# Substitutions in an antibody Fv against UPF0250 protein B1C78_07980

The target was the bacterial UPF0250 protein B1C78_07980: MSDEGIMQFPCRFPLKVMGPAVPEFSERVAEIVERHAPGTPDDAYSRRPSSGGRYLAITVVVEARSQAQLDALYRELNACELVTMVL

The starting Fv, with heavy (HC) and light (LC) chains each numbered sequentially, was: VH: QITLKESGPTLVKPTQTLTLTCTFSGFSASSIGFFISWIRQPPGKALEWLALINVIDKEYNNPSLKSRLTVTKDTSKNQVVLTMTNMDPVDTATYYCARLLTNGMYDYWGQGTLVTVSS VL: DIQMTQSPSSLSTSVGDRVTITCRASQGFDDDLAWYQQKPGKAPKLLIYEASKLHSGVASRFSGSGSGTDFTFTISSLQPEDVATYFCQQLELSFITFGQGTKLEIK

A model of the two together, with the target as the first chain:
């Protein structure tokens, strides 16, 4: 990701999604990612719990093929009730 | 070269609504991978995050100020606008806009604008 | 309610000394922490990101370390131009939190 420029597609794009540390959150994120970026491998995900263990940050590196794909993915993640923030 | 600049009134009266504009160049408001954030700093005090707007116009706000804040984006003008209602003297601060990257850091900041709230 | 506690609040020391500043988060994600320098009347400048990575163009005397809730910022040998306020910042849960700052002076 360039700190100055317009993205060139296709590219690898790291999404960060935060929510409660419950299995439902991880499962919901994976479902949404699969709908918009099918075939994202398990090793594209990394998970970091908060220091108190109540919250989870999931980073998933998706293969982004268009601006429209990323916009749709962001919108569905932001609409998920378990998601507190998407970056 | 990346720049951000805050503009708007420097003096407002209590109960008035503050409108500040962040104008930026060297990157596009429609680009993925960064966000525009508003942050304030009362004189001699800590920085306080106010709001963030992401690529799909989703607004995230400091929960202590949520009912008072609106952030909008105009991609054709490379501008982000903060509106803050019901201003009070405790809201006197330097207001910054800054670019947030997806790893949670601010790599570029505007120079800031001091807004004084007084009768 | 995520809080960043930074210590000390001020520090006065000599050119050439090692400076250490700490941040503690009540909750947080350990690699989302950044350190900034702010000089009077100026906007903050990013020094360290992801707890320990040096931002481009930043002098190598600055460094960061830590994980979990405890993070440390170090200046290995204080220079006169390092007089400033230093603060940490973390992305936590659904919002962004700053430490209250450490004012660094030369005695």
């Amino acid at each position: 990701m360039s700190d100055e420029g317009i993205m060139q597609f296709p590219c690898r794009f790291p999404l960060k999604v935060m929510g409660p540390a419950v299995p439902e959150f991880s499962e919901r994120v994976a479902e949404i990612v699969e709908r918009h970026a099918p075939g994202t491998p398990d090793d594209a995900y990394s998970r970091r719990p908060s220091s108190g263990g109540r919250y989870l940050a999931i980073t998933v590196v998706v293969e982004a093929r268009s601006q429209a794909q990323l916009d749709a993915l962001y919108r569905e993640l932001n609409a998920c009730e378990l998601v507190t923030m998407v970056l | 070269q990346i720049t951000l600049k805050e503009s708007g009134p420097t003096l407002v009266k209590p109960t008035q609504t503050l409108t500040l504009t962040c104008t930026f160049s060297g990157f596009s408001a429609s680009s993925i991978g960064f966000f525009i954030s508003w942050i304030r700093q009362p004189p001699g005090k800590a920085l306080e995050w106010l709001a963030l707007i992401n690529v799909i116009d989703k607004e995230y706000n400091n929960p202590s100020l949520k009912s008072r804040l609106t952030v909008t984006k105009d991609t054709s003008k490379n501008q982000v606008v903060l509106t803050m209602t019901n201003m009070d003297p405790v809201d006197t601060a330097t207001y910054y806009c800054a670019r947030l990257l997806t790893n949670g850091m601010y790599d570029y900041w505007g120079q800031g604008t001091l807004v004084t709230v007084s009768s | 309610d995520i809080q960043m506690t930074q210590s000390p609040s001020s520090l006065s020391t000599s050119v050439g000394d090692r400076v250490t500043i700490t941040c503690r988060a009540s909750q947080g994600f350990d690699d989302d922490l950044a350190w900034y320098q702010q000089k009077p009347g100026k906007a903050p400048k990013l020094l360290i990101y992801e707890a320990s990575k040096l931002h481009s163009g930043v002098a190598s005397r600055f460094s960061g370390s830590g994980s979990g809730t405890d993070f440390t910022f170090t200046i290995s040998s204080l220079q006169p131009e390092d007089v400033a306020t230093y603060f940490c910042q973390q992305l936590e849960l659904s919002f962004i939190t700053f430490g209250q700052g450490t004012k660094l002076e030369i005695k």

Every structure and every verdict on binding here was computed rather than measured.

## Trial 1

HC I32V+F35R+I56L+T102S changed four packing residues. HC I32 had touched target M7, F13 and L70; HC F35, target Y74 and L87; HC I56, target Y74 and R75; and HC T102, target L87. As a result, predicted affinity was neither gained nor lost, and the starting design remained the incumbent. In a shifted pose, HC V32 and L56 kept their partners and HC R35 still met target L87, suggesting that these sites tolerated some variation.

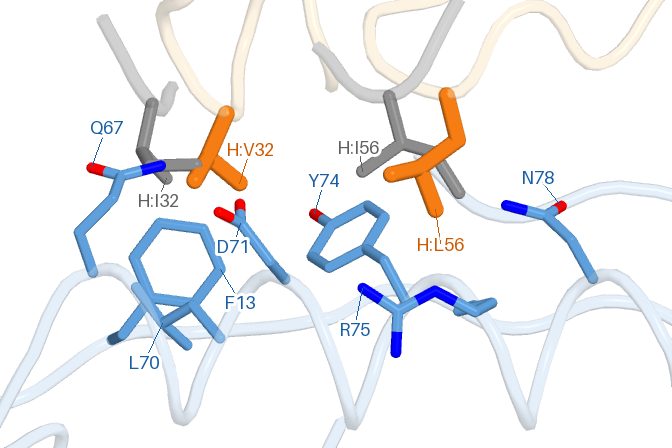
HC I32V+I56L near target F13, L70, Y74 and R75, with old side chains gray, new ones orange and target residues blue. Dashes in these pictures mark polar contacts in a single prediction; some don't hold up in repeat predictions, and the text doesn't count them.

## Trial 2

HC Y60I replaced a tyrosine that lay against target M85 and hydrogen-bonded to target N78 and the V86 backbone. Relative to the incumbent, it seemed to leave modelled complex formation unaffected and was not kept. The pose shifted, but isoleucine still covered target M85. HC N54 took up a bond to target N78, perhaps compensating for the missing hydroxyl.

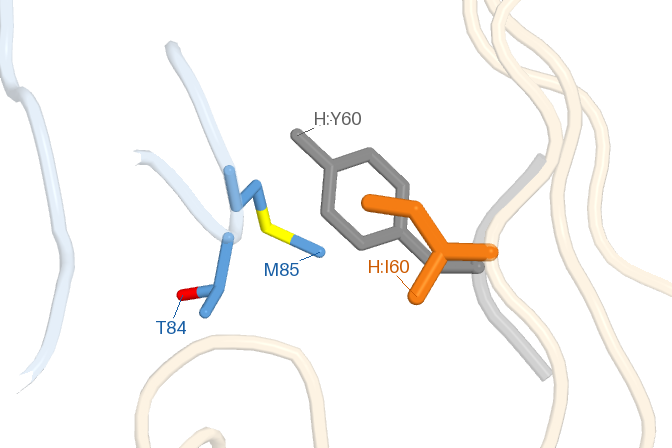
HC Y60I beside target T84 and M85, with the old binder laid onto the new pose.

## Trial 3

HC N54L+Y60F came with LC F29D+S94F. LC F29 had nestled among target M18, R48 to S50 and Y55 to A57, and HC Y60 had bonded to target N78 and V86; the other two were marginal. Once these substitutions were made, the binder was predicted to grip more loosely, and they were dropped. No reliable pose emerged to explain this, though placing a charge in the site of LC F29 was a plausible cost.

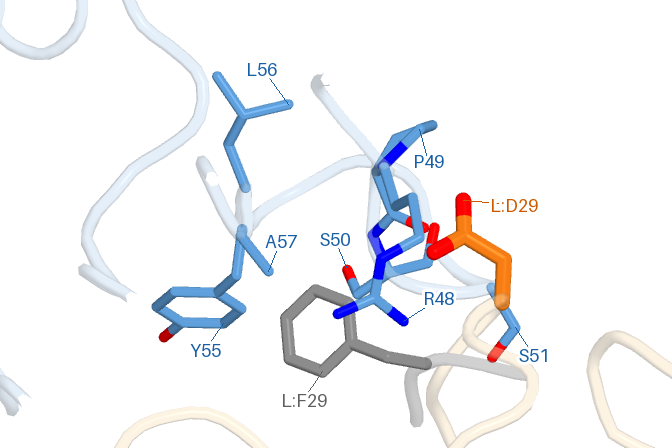
LC F29D near target R48 to S51 and Y55 to A57, with the variant laid onto the earlier pose.

## Trial 4

HC N54Q+I56L+K58P accompanied LC G28R. HC N54 and K58 had grazed target N78, HC I56 had rested on target Y74 and R75, and the LC G28 backbone had bonded to target S51. Following these substitutions, computed binding was weaker, and the incumbent stayed. The pose was too uncertain to interpret, although adding proline or removing glycine can distort a loop.

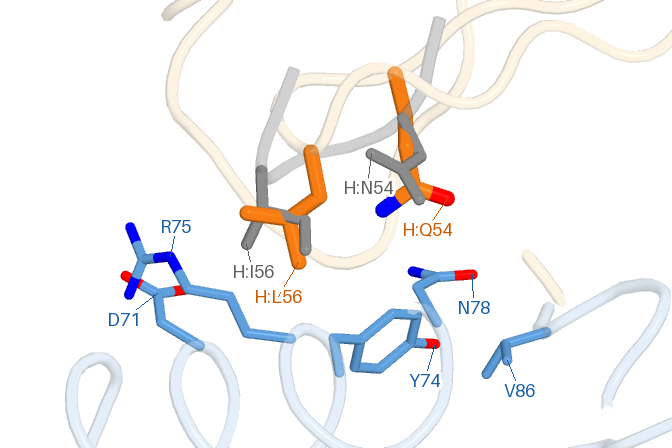
HC I56L+N54Q near target Y74, R75, N78 and V86.

## Trial 5

The binder was modified through HC F35Y and LC S94R+F95I. HC F35 had contacted target Y74 and L87, LC S94 had brushed target T84 and M85, and LC F95 had no lasting partner. Predicted affinity held steady, so the set was not adopted. Tyrosine kept the packing on target L87 and added a bond to the target V86 backbone, apparently for little net return.

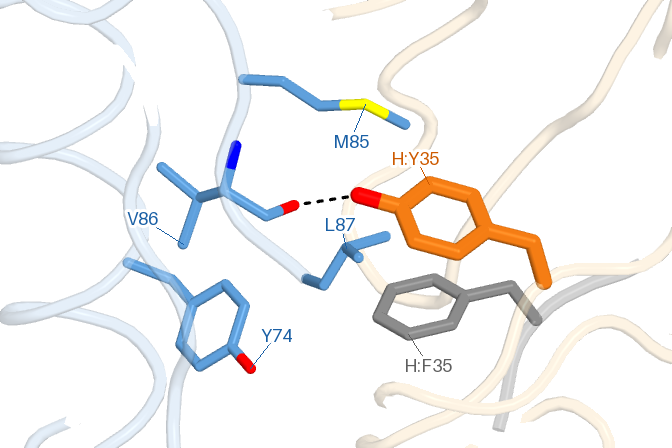
HC F35Y beside target Y74 and M85 to L87.

## Trial 6

HC N54L+R99H was combined with LC F29D+D31F. Both HC residues had been peripheral, whereas LC F29 had filled the site around target M18 and Y55, and LC D31 had formed a salt bridge with target R48. The result was no predicted gain or loss of affinity, and the incumbent stood.

The loop rearranged: LC F31 took over the aromatic site, while LC D29 bonded to the target S50 to R54 stretch and paired with the charge of target R54. This suggested that the site favored a ring, which either loop position could supply.

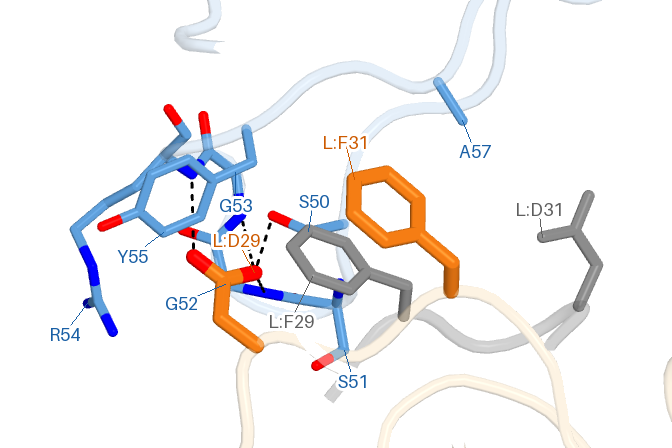
LC F29D+D31F near target S50 to Y55 and A57, with the old binder laid onto the new pose.

## Trial 7

HC G26E altered a glycine that only skimmed target E4. Modelled complex formation seemed unaffected, and the substitution was set aside. Glutamate stayed just as peripheral, and a new bond from HC S31 to the target G5 backbone brought no evident benefit.

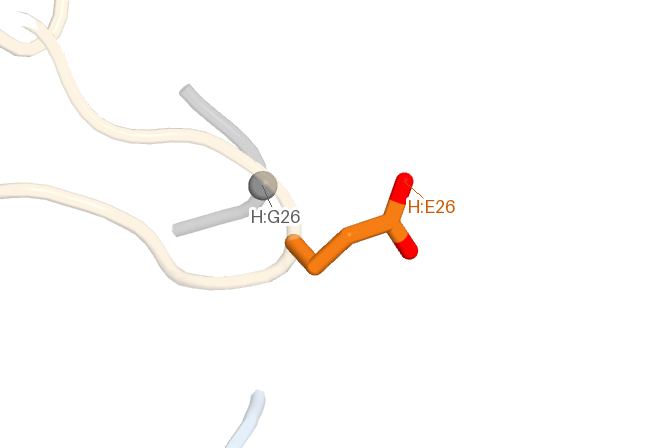
HC G26E, with no target residue close enough to be drawn.

## Trial 8

LC F95T replaced a ring that had no stable contact with the target. With it made, the binder was expected to grip about as tightly as the incumbent, which was retained. Threonine found no partner either, which probably explained the indifference.

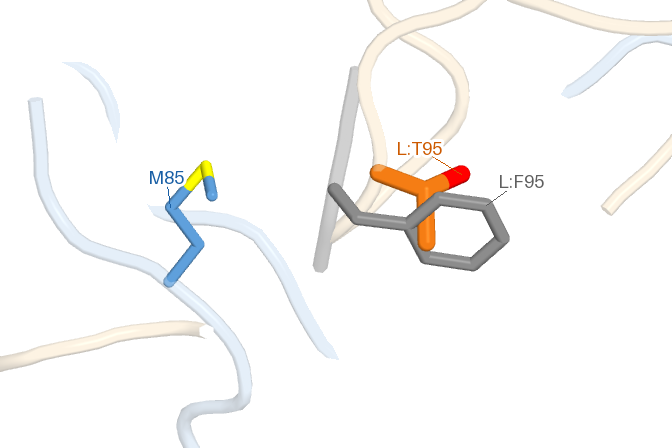
LC F95T near target M85.

## Trial 9

HC S30H+I56N+K58H came with LC Q27W. Only HC I56 had been firmly engaged, on target Y74 and R75. Afterwards, predicted binding was about as strong as before, and nothing was carried forward. HC N56 bonded to the target D71 backbone, HC H58 met target N78, and LC W27 lay against target S50 and Y55. These additions may have balanced the lost isoleucine packing.

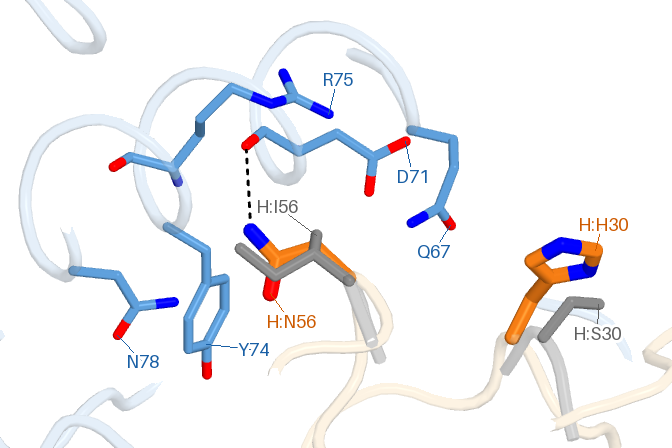
HC I56N+S30H near target Q67, D71, Y74 and R75.

## Trial 10

The binder was modified through HC V55Y, where valine had leaned on target Y74. Predicted affinity rose, and this became the incumbent. Tyrosine preserved that contact and hydrogen-bonded to target D71, while HC L52 gained packing on target M85. A ring tipped with a hydroxyl probably suited a helix face that presented aromatic and acidic groups one turn apart.

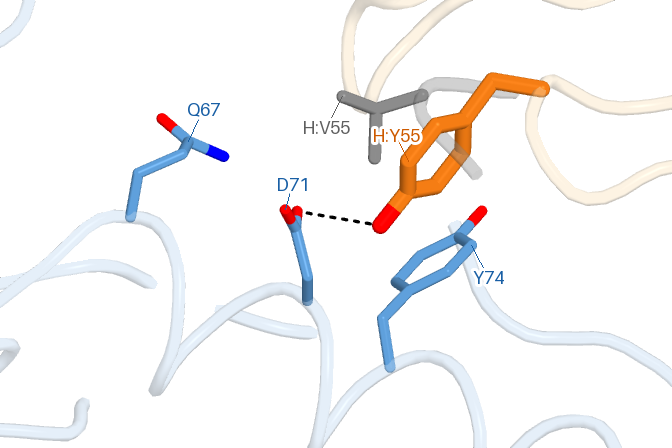
HC V55Y beside target Q67, D71 and Y74.

## Trial 11

HC F35R+T102S was joined by LC E92Y. Both HC residues had rested on target L87, and LC E92 on target Y55. As a result, a large amount of predicted affinity was gained, and all three were carried forward.

HC R35 kept its hold on target L87 and formed a salt bridge with target D3, while HC S102 made only glancing contact. LC Y92 settled on target S50, and LC D32 gained a salt bridge with target R48. The HC pair had also been in the neutral set of trial 1, hinting at a role for LC Y92 or the changed background, but no substitution was isolated.

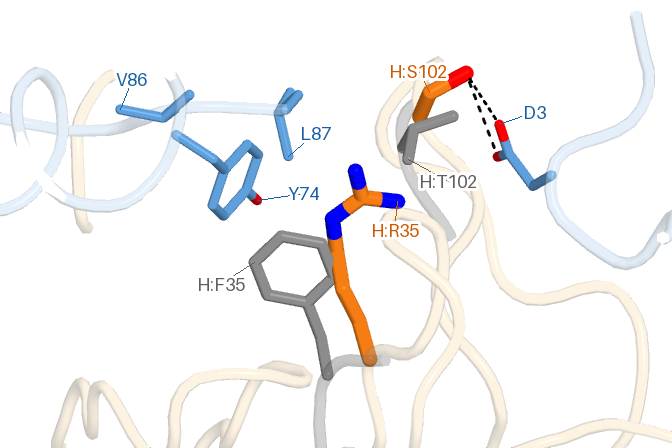
HC F35R+T102S near target D3, Y74, V86 and L87.

## Trial 12

HC I32V shortened a side chain lying on target F13, L70 and Y74. Relative to the incumbent, it seemed to leave computed complex formation unchanged and was not kept. Valine reached the same residues, so the extra carbon was apparently dispensable.

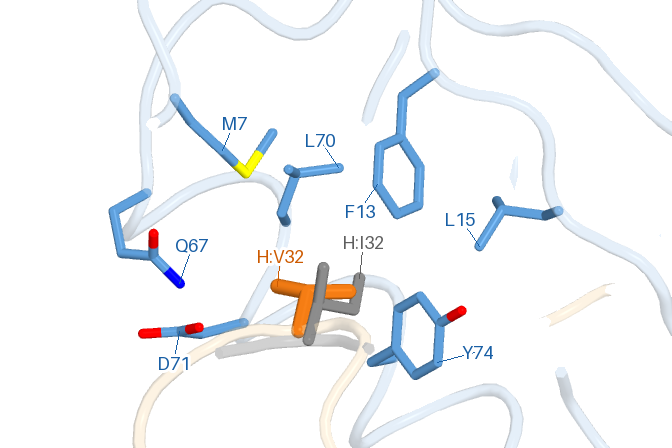
HC I32V among target F13, L70 and Y74.

## Trial 13

HC I32V+G33Q+L101E came with LC Y92F. HC I32 had covered target F13, L70 and Y74, HC G33 had grazed target D3, HC L101 had no regular partner, and LC Y92 had touched target S50. Once these were made, the binder was predicted to grip more tightly, and it became the incumbent.

HC Q33 now lay against target F13 and Y74, LC F92 reached target Y55 as well as S50, and HC E101 only brushed target L87. HC N54 replaced HC Y60 in bonding to target N78. Since HC I32V alone had been neutral, the added packing was a likelier cause, though the credit could not be divided.

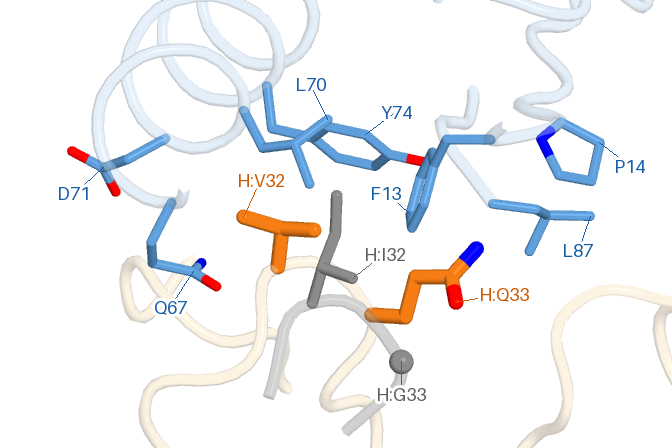
HC I32V+G33Q near target F13, L70 and Y74.

## Trial 14

HC R35G+G104L accompanied LC G28T+S94T. HC R35 had pressed on target L87, LC G28 had bonded to target S51, and the others had been marginal. Following these substitutions, modelled binding was far weaker, and they were discarded. HC G35 lost contact, while HC L104 moved against target K16 and L87. LC T28 kept the backbone bonds and LC T94 stayed marginal, so the missing side chain at HC 35 or crowding at HC 104 seemed the likelier cause.

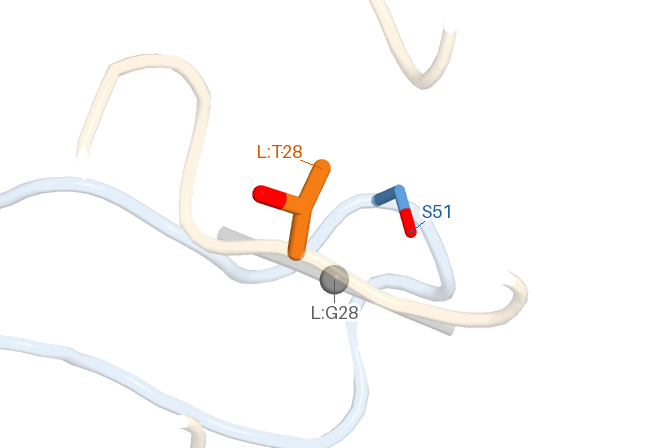
LC G28T beside target S51.

## Trial 15

The binder was modified through HC V32F, enlarging the residue on target F13, L70 and Y74. Computed affinity held steady, and valine stayed. The ring kept those partners and added target D71, but HC Q33 lost target F13, so the extra bulk may simply have redistributed the packing.

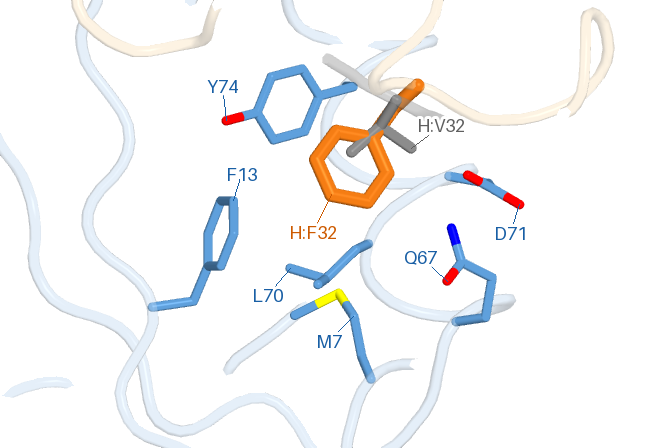
HC V32F among target F13, L70, D71 and Y74.

## Trial 16

HC L52P+Y60R came with LC D31T. Both HC residues had lain against target M85, and LC D31 had paired with target R48. As a result, predicted affinity was lost, and the set was dropped. Neither HC P52 nor HC R60 covered the methionine, the salt bridge vanished, and HC Y55 came off target Y74. Any of these losses could have contributed.

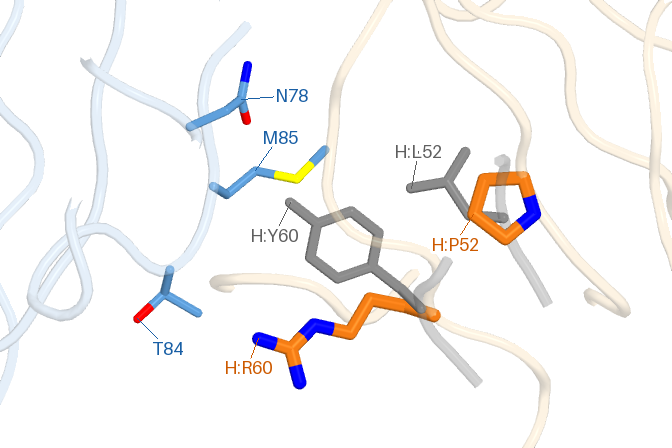
HC Y60R+L52P near target N78, T84 and M85.

## Trial 17

HC R35F restored the original ring where arginine had contacted target L87. Relative to the incumbent, predicted complex formation seemed unaffected, so arginine remained. Phenylalanine touched target M85 and L87, suggesting that bulk mattered more here than charge.

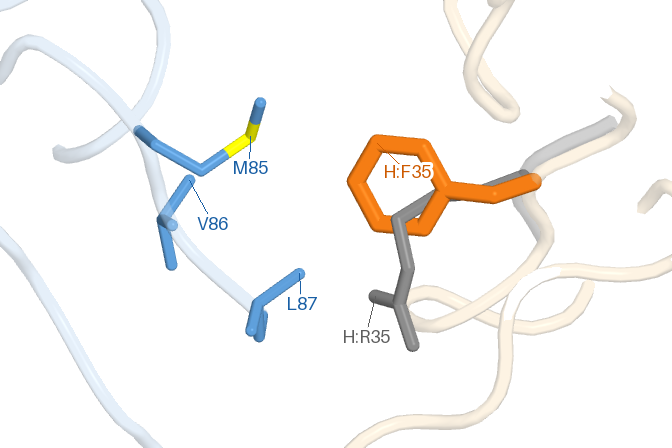
HC R35F beside target M85, V86 and L87.

## Trial 18

HC F27K+S28R was combined with LC G28Y+F29S. The HC residues had no lasting contacts, while LC G28 had bonded to target S51 and LC F29 had filled the site around target M18 and Y55. Once these were made, the binder was expected to grip far more loosely, and the incumbent stayed. LC Y28 touched target S51 without the backbone bonds, and LC S29 lost contact. The HC positions remained unengaged, which pointed to the LC loop as the probable cause.

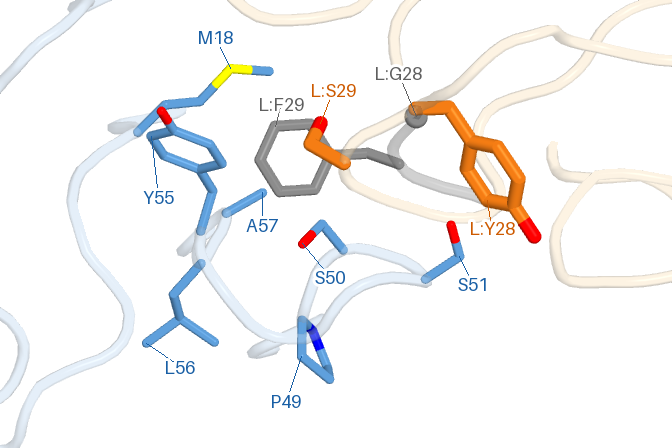
LC F29S+G28Y near target M18, S51 and Y55.

## What the predictions favored

The best design came from trial 13 and was predicted to bind far better than the start. It carried HC I32V+G33Q+F35R+V55Y+L101E+T102S and LC E92F: VH: QITLKESGPTLVKPTQTLTLTCTFSGFSASSVQFRISWIRQPPGKALEWLALINYIDKEYNNPSLKSRLTVTKDTSKNQVVLTMTNMDPVDTATYYCARLESNGMYDYWGQGTLVTVSS VL: DIQMTQSPSSLSTSVGDRVTITCRASQGFDDDLAWYQQKPGKAPKLLIYEASKLHSGVASRFSGSGSGTDFTFTISSLQPEDVATYFCQQLFLSFITFGQGTKLEIK

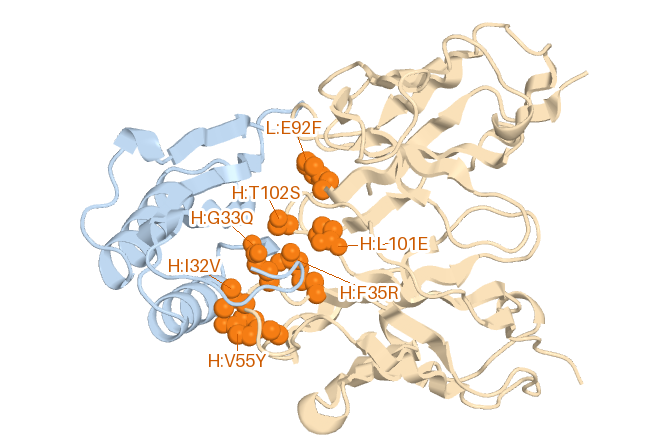
The final complex, with the target pale blue, the binder pale orange and side chains that differ from the start as orange spheres.

On the LC side, the predictions favored an aromatic ring in the site around target M18 and Y55, supplied by LC F29. Around it were backbone bonds from LC G28 to target S51 and the acidic LC D31 and D32, facing the basic patch of target K16 and R48. An aromatic residue at LC 92 featured in two improvements, though never alone.

On the HC side, the clearest preference was tyrosine at HC 55, spanning target D71 and Y74. HC 32 accepted hydrophobic residues of several sizes, with HC Q33 packing alongside. HC 35 tolerated phenylalanine, tyrosine or arginine against target L87, and nonpolar surfaces at HC 52 and 60 covered target M85.

The predictions disfavored sets that removed the LC 29 ring without a replacement, paired glycine at HC 35 with bulk at HC 104, or put proline at HC 52 or 58. Each of these warnings rested on several substitutions made together.